# Fitting a nanobody to the surface of MqsR

A protein surface that mixes hydrophobic and acidic side chains poses a chemical problem: a binder must cover the nonpolar atoms while offering partners to any charges it takes out of water. The site studied here, on the bacterial mRNA interferase MqsR, is such a surface, formed by a helical face and its neighboring loops. All structures and binding outcomes below are computed predictions that only experiments could confirm.

Target sequence: MEKRSPHSKLSVVKALVEAGKVRATHSARLGAAALGLDLSAVLAVVMELTPADFYKSMTTHADHTVWQDVYRPSTQTGDVYLKLTVIDDVLIVSFKEL

Starting nanobody: QVQLQESGGGLVQAGGSLRLSCAASGGDTFIIAMGWFRQAPGKEREFVAASLTVRPKTYYADSVRGRFTISRDNAKNTVYLEMNSLKPEDTAVYYCAATSRSRESYGSLDPFDFWGQGTQVTVSS

A model of the two together, with the target as the first chain:
Amino acid sequence: MEKRSPHSKLSVVKALVEAGKVRATHSARLGAAALGLDLSAVLAVVMELTPADFYKSMTTHADHTVWQDVYRPSTQTGDVYLKLTVIDDVLIVSFKEL
Amino acid sequence: QVQLQESGGGLVQAGGSLRLSCAASGGDTFIIAMGWFRQAPGKEREFVAASLTVRPKTYYADSVRGRFTISRDNAKNTVYLEMNSLKPEDTAVYYCAATSRSRESYGSLDPFDFWGQGTQVTVSS
């Protein structure tokens, strides 16, 4: 399923990241590394997301109750596909060249 | 702890140019933006310019727009301030600053958590 509004508010996402309640999947870390970005840089991108960067929200194939928000921000390395979800913390699910 | 090291200050004649550098090192804190402030004797510290660290966005005080250019070398964690068409009123101590907090604007002191020791820029008439 898809929708055109964020499932999680950016203010909530940013507050959790500021509190250190954030992690990234192995594939997100590998995708960032392919662009020369470490986790610190990925978190900096998240902290500067705006509503204009939002693309869509979508459910996972494995669980249609779990929503993931997709953002497409511009960075110094090019445009990026960034997918995240909020559980108890922020999970950065994907981070890769667009 | 994030450490900021400025360089590139000095004496220059009016109409001249200088390039300031600020290297960030140390600490586990991620940095969202880096920028420059300045303070002339007897005056309050004022905003000059700021750049986001990963996203391609910059901010300038009106007094320097068109004359100063901020840029960043991400590989070196370094921000630069290229100052052209310098005037005697640009004379000040220039401070590098950094923040981990998101803002719509970076024109105030409050968002900046980390500061360098400053570098003197003197513009003679």

Residues are numbered sequentially along each chain, not by an antibody scheme. Every change is made to the binder, within its loops CDR1, CDR2 and CDR3, and each trial is compared with the incumbent, the best design so far.

## The helical face and its flanking loop

Trial 1 changes threonine 53 to asparagine, arginine 103 to lysine and tyrosine 106 to serine. Thr53 grazes target Ala44 and Gln76, while Arg103 brushes target Glu48 and Tyr106 hydrogen-bonds to it. The variant is far less likely to bind, by the model, and is set aside. No reliable pose emerges. Losing the tyrosine's reach may matter, but the three effects cannot be separated.

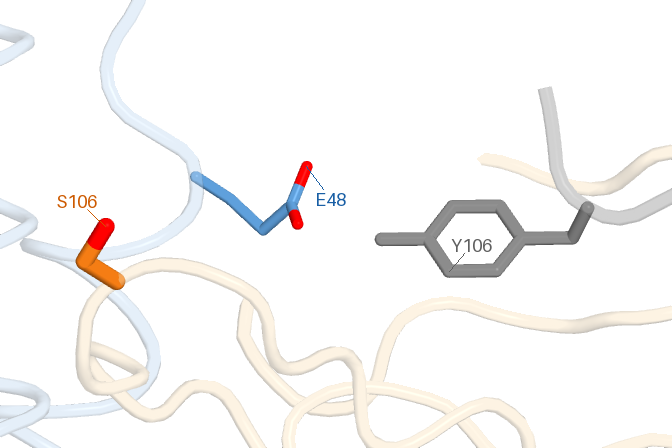
Tyrosine 106 to serine beside target Glu48, overlaid on the earlier pose, with the old side chain gray, the new one orange and the target blue. These views use one predicted model apiece and draw its polar contacts as dashes; some don't hold up in repeat predictions, and the text doesn't count them.

Trial 2 changes threonine 53 to leucine, at the same light contact with target Ala44 and Gln76. The model finds binding far less likely and cannot place the nanobody with confidence. Such faint contacts do not explain the loss, although the small, beta-branched threonine may support the shape of CDR2.

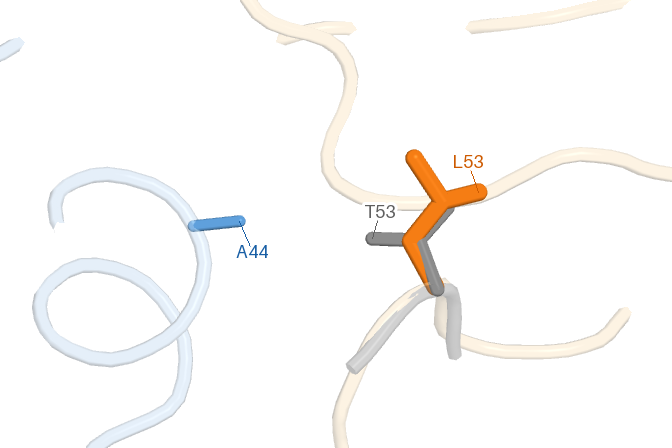
Threonine 53 to leucine near target Ala44.

Trial 3 changes phenylalanine 30 to serine. The ring lies against target Val17, Ser40, Leu43 and Met47. By the model, this variant is less likely to bind. Its pose is uncertain, but serine is probably too small and polar to cover this largely hydrophobic patch.

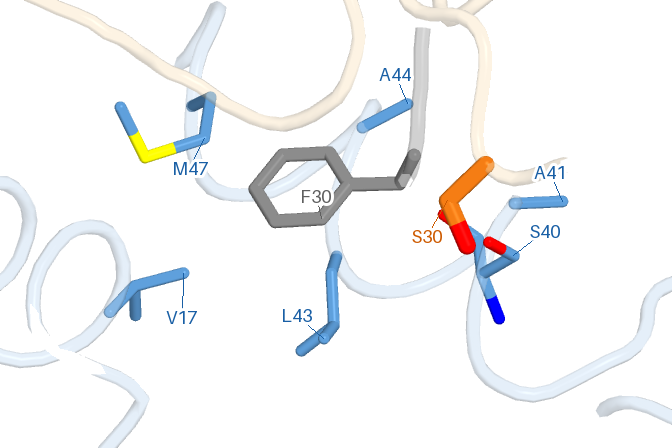
Phenylalanine 30 to serine, overlaid on the earlier pose, with target Val17, Ser40, Leu43 and Met47.

Trial 4 changes arginine 55 to methionine. The arginine forms a salt bridge with target Asp53, hydrogen-bonds to the backbone of target Glu48 and Ser74, and rests against target Glu48 and Pro73. Binding becomes far less likely in the model, so the starting design remains the incumbent. No dependable pose is found. Methionine keeps a long chain but lacks the charged, hydrogen-donating guanidinium group that presumably anchors this position.

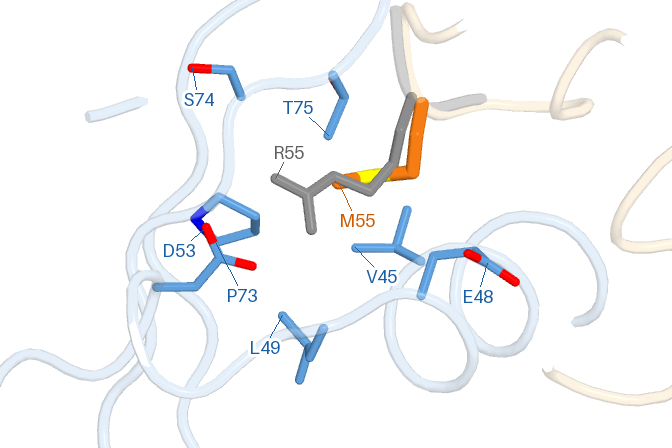
Arginine 55 to methionine among target Glu48, Asp53, Pro73 and Ser74.

## CDR3 and the neighboring binder loops

Trial 5 changes serine 102 to proline, arginine 103 to serine and glutamate 104 to serine. Ser102 touches target Met47 and hydrogen-bonds to its backbone and to target Glu48. Arg103 skims that glutamate, and Glu104 has no steady partner. The result is more likely to bind, by the model, and becomes the incumbent.

The nanobody shifts on the target. Pro102 settles against target Ser40 and Leu43, Ser103 grazes target Glu18, Met47 and Glu48, and Ser104 hydrogen-bonds to target Glu18 through both backbone and side chain. Binder Phe30 leaves target Val17, Ser40 and Leu43 for Leu37 and Ala41, and binder Ile32 gains target Ser40. Proline packing and the removal of a negative charge near an acidic surface are both plausible contributors.

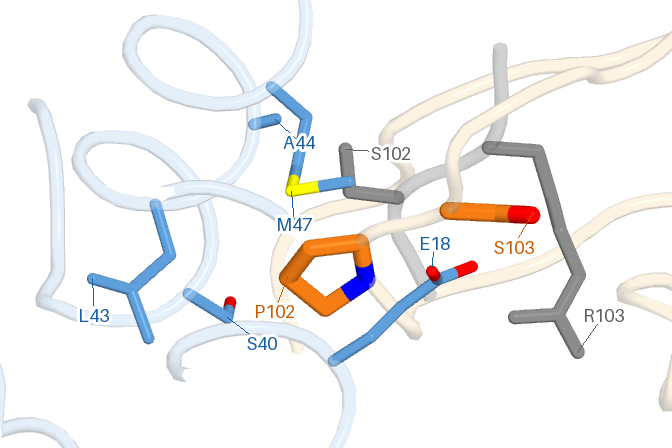
Serine 102 to proline and arginine 103 to serine, with the old binder overlaid on the new pose, near target Glu18, Ser40, Leu43 and Met47.

Trial 6 changes phenylalanine 30 to methionine, arginine 55 to histidine and serine 104 to lysine. Phe30 covers target Leu37 and Ala41, Arg55 retains its bonds to target Glu48, Asp53 and Ser74, and Ser104 engages target Glu18. The model rates this combination far less likely to bind and gives no trustworthy pose. Histidine, shorter than arginine and mostly neutral, is a reasonable suspect given trial 4, though it is not tested alone.

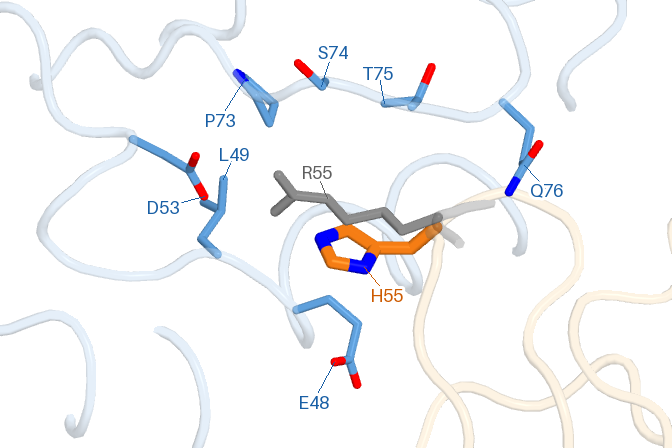
Arginine 55 to histidine among target Glu48, Asp53, Pro73 and Ser74.

Trial 7 changes valine 54 to leucine, lysine 57 to arginine and tyrosine 106 to phenylalanine. Val54 sits on target Ala44 and Val45 and shares a backbone hydrogen bond with target Gln76. Lys57 forms a salt bridge with target Glu48, and Tyr106 brushes target Ala44 and Glu48. The variant is predicted to be less likely to bind and is dropped.

Leu54 keeps the backbone bond and contacts target Leu37, Ala41 and Val45. Arg57 preserves the salt bridge, and Phe106 still grazes target Glu48. Binder Ile32 loses target Ser40, perhaps displaced by the added bulk, but the contacts offer no clear cause.

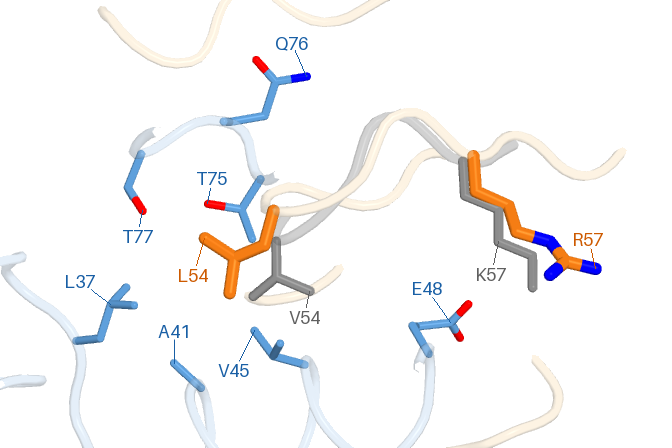
Valine 54 to leucine and lysine 57 to arginine, with target Leu37, Ala41, Val45, Glu48 and Gln76.

## Around target Asp38 and Glu48

Trial 8 changes phenylalanine 30 to arginine, lysine 57 to glutamate and serine 100 to asparagine. Phe30 lies on target Leu37 and Ala41, Lys57 pairs with target Glu48, and Ser100 just reaches target Ser40. By the model, binding is far less likely. No pose is reliable, but a charge on the nonpolar patch and a carboxylate facing another could both be costly.

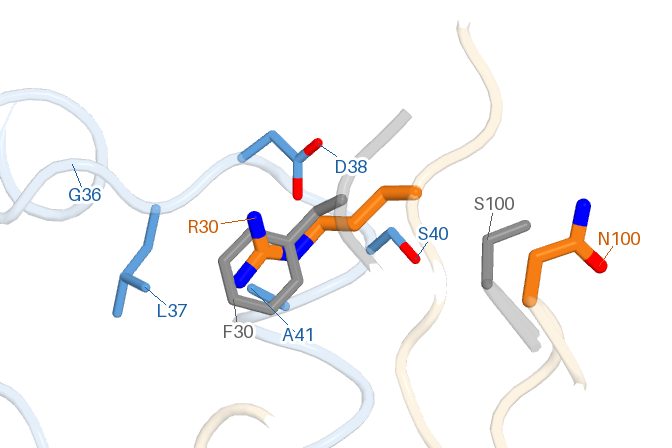
Phenylalanine 30 to arginine and serine 100 to asparagine near target Leu37, Asp38, Ser40 and Ala41.

Trial 9 changes phenylalanine 30 to asparagine, replacing only the ring on target Leu37 and Ala41. The model judges the variant less likely to bind. Asn30 rests against target Asp38 instead, binder Ile32 loses target Ser40, and binder Tyr59 gains a hydrogen bond to target Glu48. The new polar contacts apparently do not repay the lost hydrophobic burial.

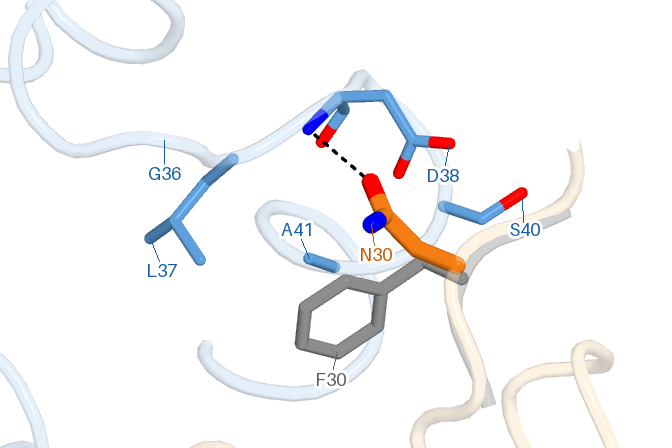
Phenylalanine 30 to asparagine beside target Leu37, Asp38 and Ala41.

Trial 10 changes lysine 57 to threonine, at the salt bridge with target Glu48. This design is less likely to bind, by the model, and the incumbent stands. Thr57 touches and hydrogen-bonds to the glutamate, which also accepts a bond from binder Tyr59. Binder Val54 trades target Ala44 for Thr75, and binder Pro102 loses target Ser40. Neutral donors seem an incomplete substitute for the positive charge.

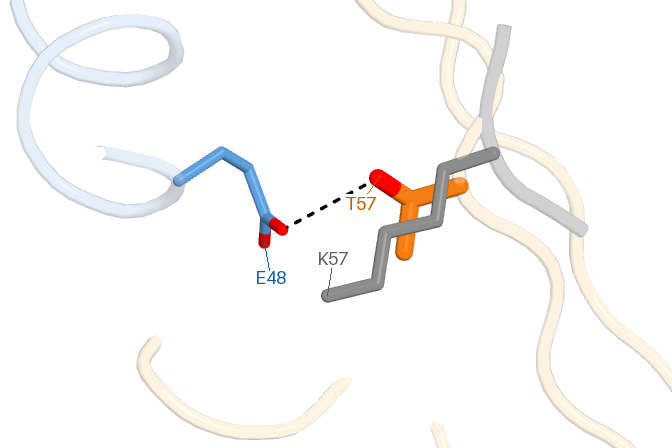
Lysine 57 to threonine beside target Glu48.

Trial 11 changes threonine 29 to serine, at a position with no steady target contact. The model finds the variant more likely to bind, and the change is carried forward. Ser29 lightly touches target Asp38, and the backbone of binder Phe30 gains a hydrogen bond to that aspartate. Removing a methyl group may let CDR1 settle closer.

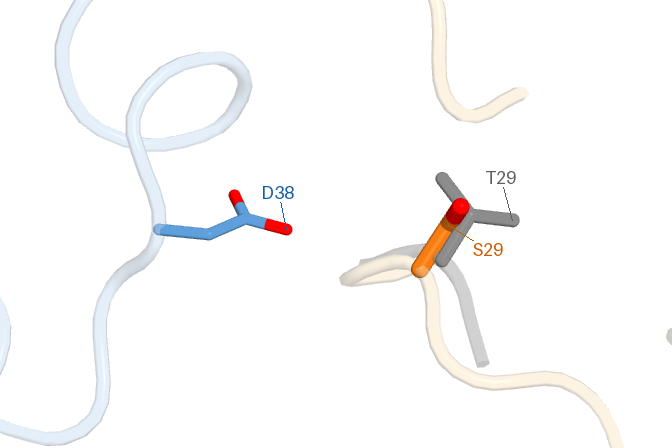
Threonine 29 to serine near target Asp38.

Trial 12 changes serine 29 to aspartate, proline 102 to lysine and serine 104 to glycine. Ser29 borders target Asp38, Pro102 lies on target Ser40, Leu43 and Ala44, and Ser104 bonds to target Glu18. Binding is far less likely, by the model, and the pose is unresolved. Repulsion between aspartates, lost proline packing and a more flexible CDR3 are all possible causes.

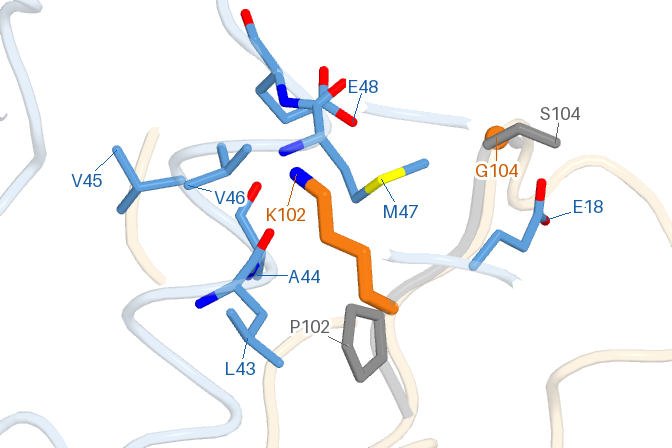
Proline 102 to lysine and serine 104 to glycine, overlaid on the earlier pose, with target Glu18, Leu43, Ala44 and Met47.

Trial 13 changes phenylalanine 30 to serine, proline 56 to arginine and lysine 57 to threonine. Phe30 covers target Leu37 and Ala41 while its backbone bonds to target Asp38. Pro56 grazes target Gln76, and Lys57 pairs with target Glu48. In the model, the combination is less likely to bind.

Ser30 bonds to target Asp38 through backbone and side chain, Arg56 leans on target Gln76, and Thr57 scarcely reaches target Glu48. Binder Thr53 adds a backbone bond to target Gln76, and binder Val54 exchanges target Ala44 for Ala41 and Thr75. These gains probably fail to offset losing the ring and the salt bridge.

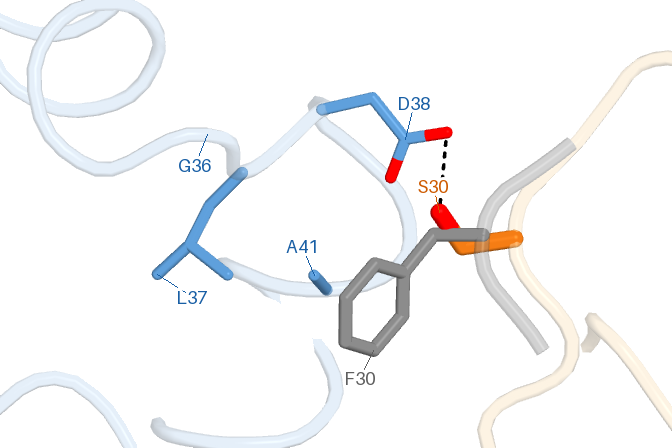
Phenylalanine 30 to serine beside target Leu37, Asp38 and Ala41.

Trial 14 changes lysine 57 to threonine alone, now in the incumbent carrying Ser29, where the lysine still pairs with target Glu48. The variant is far less likely to bind, by the model. Thr57 only skims the glutamate, and binder Val54 trades target Ala44 for Thr75. Binder Tyr59 and Asn74 gain hydrogen bonds to target Glu48 and Gln76, respectively. Binder Phe30 loses its backbone bond to target Asp38, which may explain why the penalty exceeds that in trial 10.

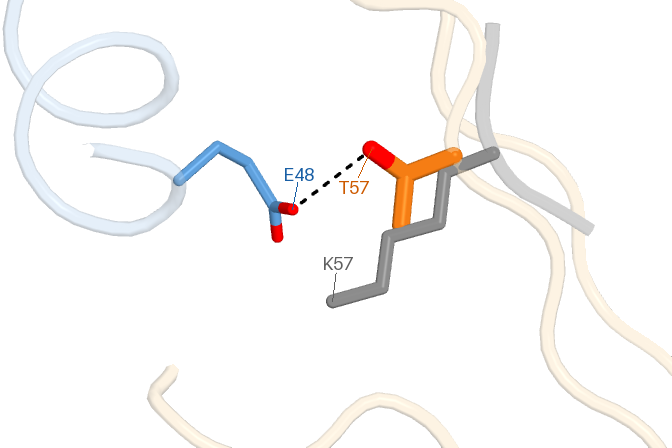
Lysine 57 to threonine, shown with target Glu48.

## CDR1 and CDR2 between helix and loop

Trial 15 changes phenylalanine 30 to methionine, isoleucine 32 to leucine and leucine 52 to serine. Phe30 contacts target Leu37, Asp38 and Ala41, Ile32 sits on target Ser40 and Ala44, and Leu52 lies against target Glu48. The model rates this design more likely to bind, making it the incumbent.

Met30 rests on target Asp38, Leu32 spans target Ser40, Ala41 and Ala44, and Ser52 hydrogen-bonds to target Glu48. Binder Val54 adds target Ala41, and binder Arg55 adds target Val45 and Pro73. However, binder Lys57 loses its salt bridge, and binder Ser104 its bonds to target Glu18. A hydroxyl beside the carboxylate and broader helix packing may outweigh these losses, though no single change can take the credit.

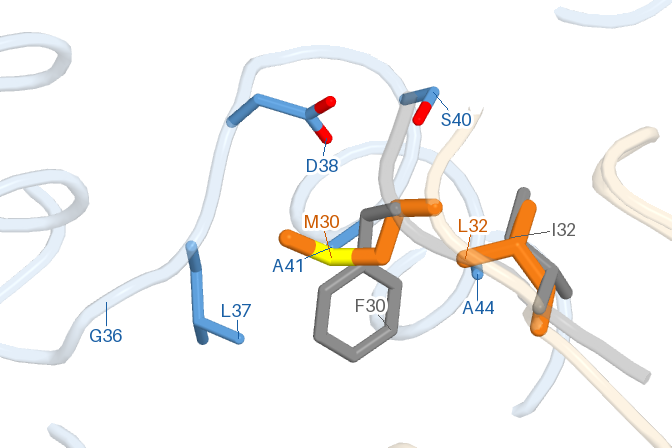
Phenylalanine 30 to methionine and isoleucine 32 to leucine, with target Leu37, Asp38, Ser40, Ala41 and Ala44.

Trial 16 changes proline 56 to glycine. In this incumbent, the proline lies against target Ser74 and Thr75. Binding becomes more likely, by the model, and the change is kept. Gly56 merely brushes target Gln76, while binder Val54 gains target Leu37 and Thr75 and gives up Ala44. Binder Met30 leaves target Asp38. Glycine's backbone freedom may allow the nearby valine to seat better.

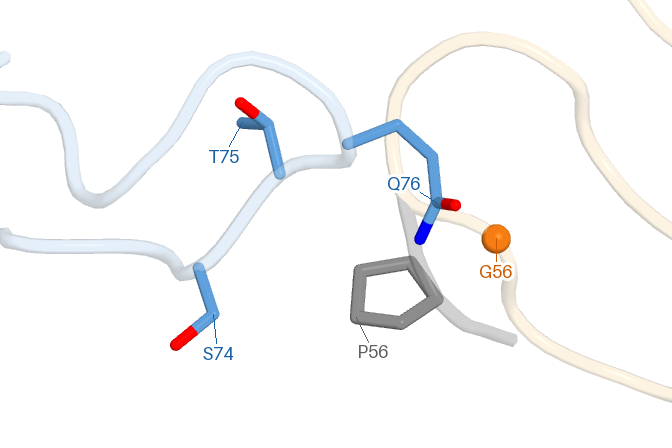
Proline 56 to glycine beside target Ser74, Thr75 and Gln76.

Trial 17 changes valine 54 to leucine, arginine 55 to leucine and glycine 56 to serine. Val54 contacts target Leu37, Ala41, Val45 and Thr75 and bonds to the backbone of target Gln76, a residue that Gly56 grazes. Arg55 holds its polar network and lies along target Val45, Glu48 and Pro73. The variant is predicted to be less likely to bind, so the incumbent stays.

Leu54 retains target Ala41, Val45 and the backbone bond, while Leu55 keeps only its packing against target Val45 and Glu48. Binder Ser56 and Asn74 hydrogen-bond to target Gln76, and binder Leu32 loses target Ser40 and Ala41. The missing arginine network is a likely contributor, consistent with trial 4.

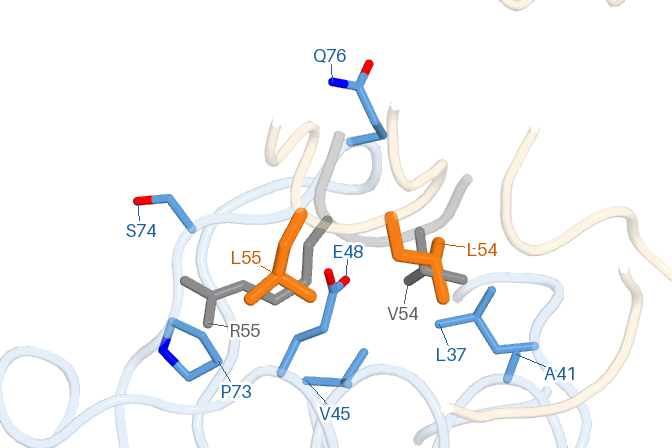
Arginine 55 to leucine and valine 54 to leucine among target Leu37, Ala41, Val45, Glu48, Pro73 and Gln76.

## The interface as a whole

The best design comes from trial 16 and is far more likely to bind than the starting nanobody, by the model. It carries the changes from trials 5, 11, 15 and 16: Ser29, Met30, Leu32, Ser52, Gly56, Pro102, Ser103 and Ser104.

Final sequence: QVQLQESGGGLVQAGGSLRLSCAASGGDSMILAMGWFRQAPGKEREFVAASSTVRGKTYYADSVRGRFTISRDNAKNTVYLEMNSLKPEDTAVYYCAATSRPSSSYGSLDPFDFWGQGTQVTVSS

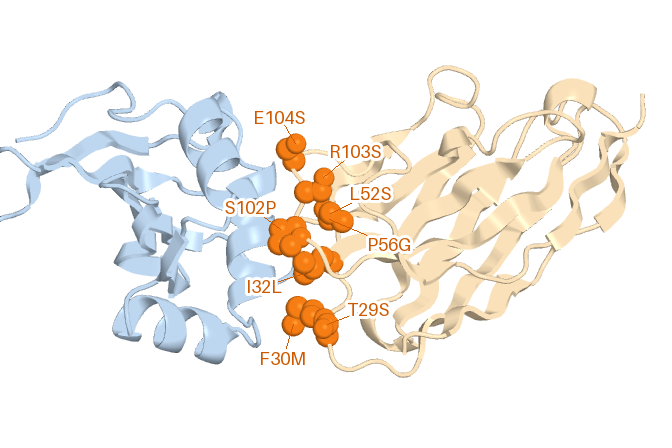
The final complex, with MqsR pale blue, the nanobody pale orange and the side chains that differ from the start as orange spheres.

The predictions favor a binder anchored through CDR2. Arginine at position 55 pairs with target Asp53 and bonds to the backbone of target Glu48 and Ser74. Valine at 54 fits between helix and loop while its backbone pairs with target Gln76. Target Glu48 is surrounded by binder Ser52 and Tyr59 as hydrogen-bond donors, Lys57 reaching its backbone, and Tyr106 lying against it. The helical face suits nonpolar side chains, supplied by binder Met30, Leu32 and Pro102. Beside these contacts, the model prefers the small Ser29 and Gly56, probably because they let their neighbors fit.

The predictions argue against replacing binder Arg55 or Thr53, shortening Lys57 to threonine, or putting a small polar residue at position 30. Extra hydrogen bonds elsewhere do not appear to compensate for giving up those positive side chains or the nonpolar cover on the helix.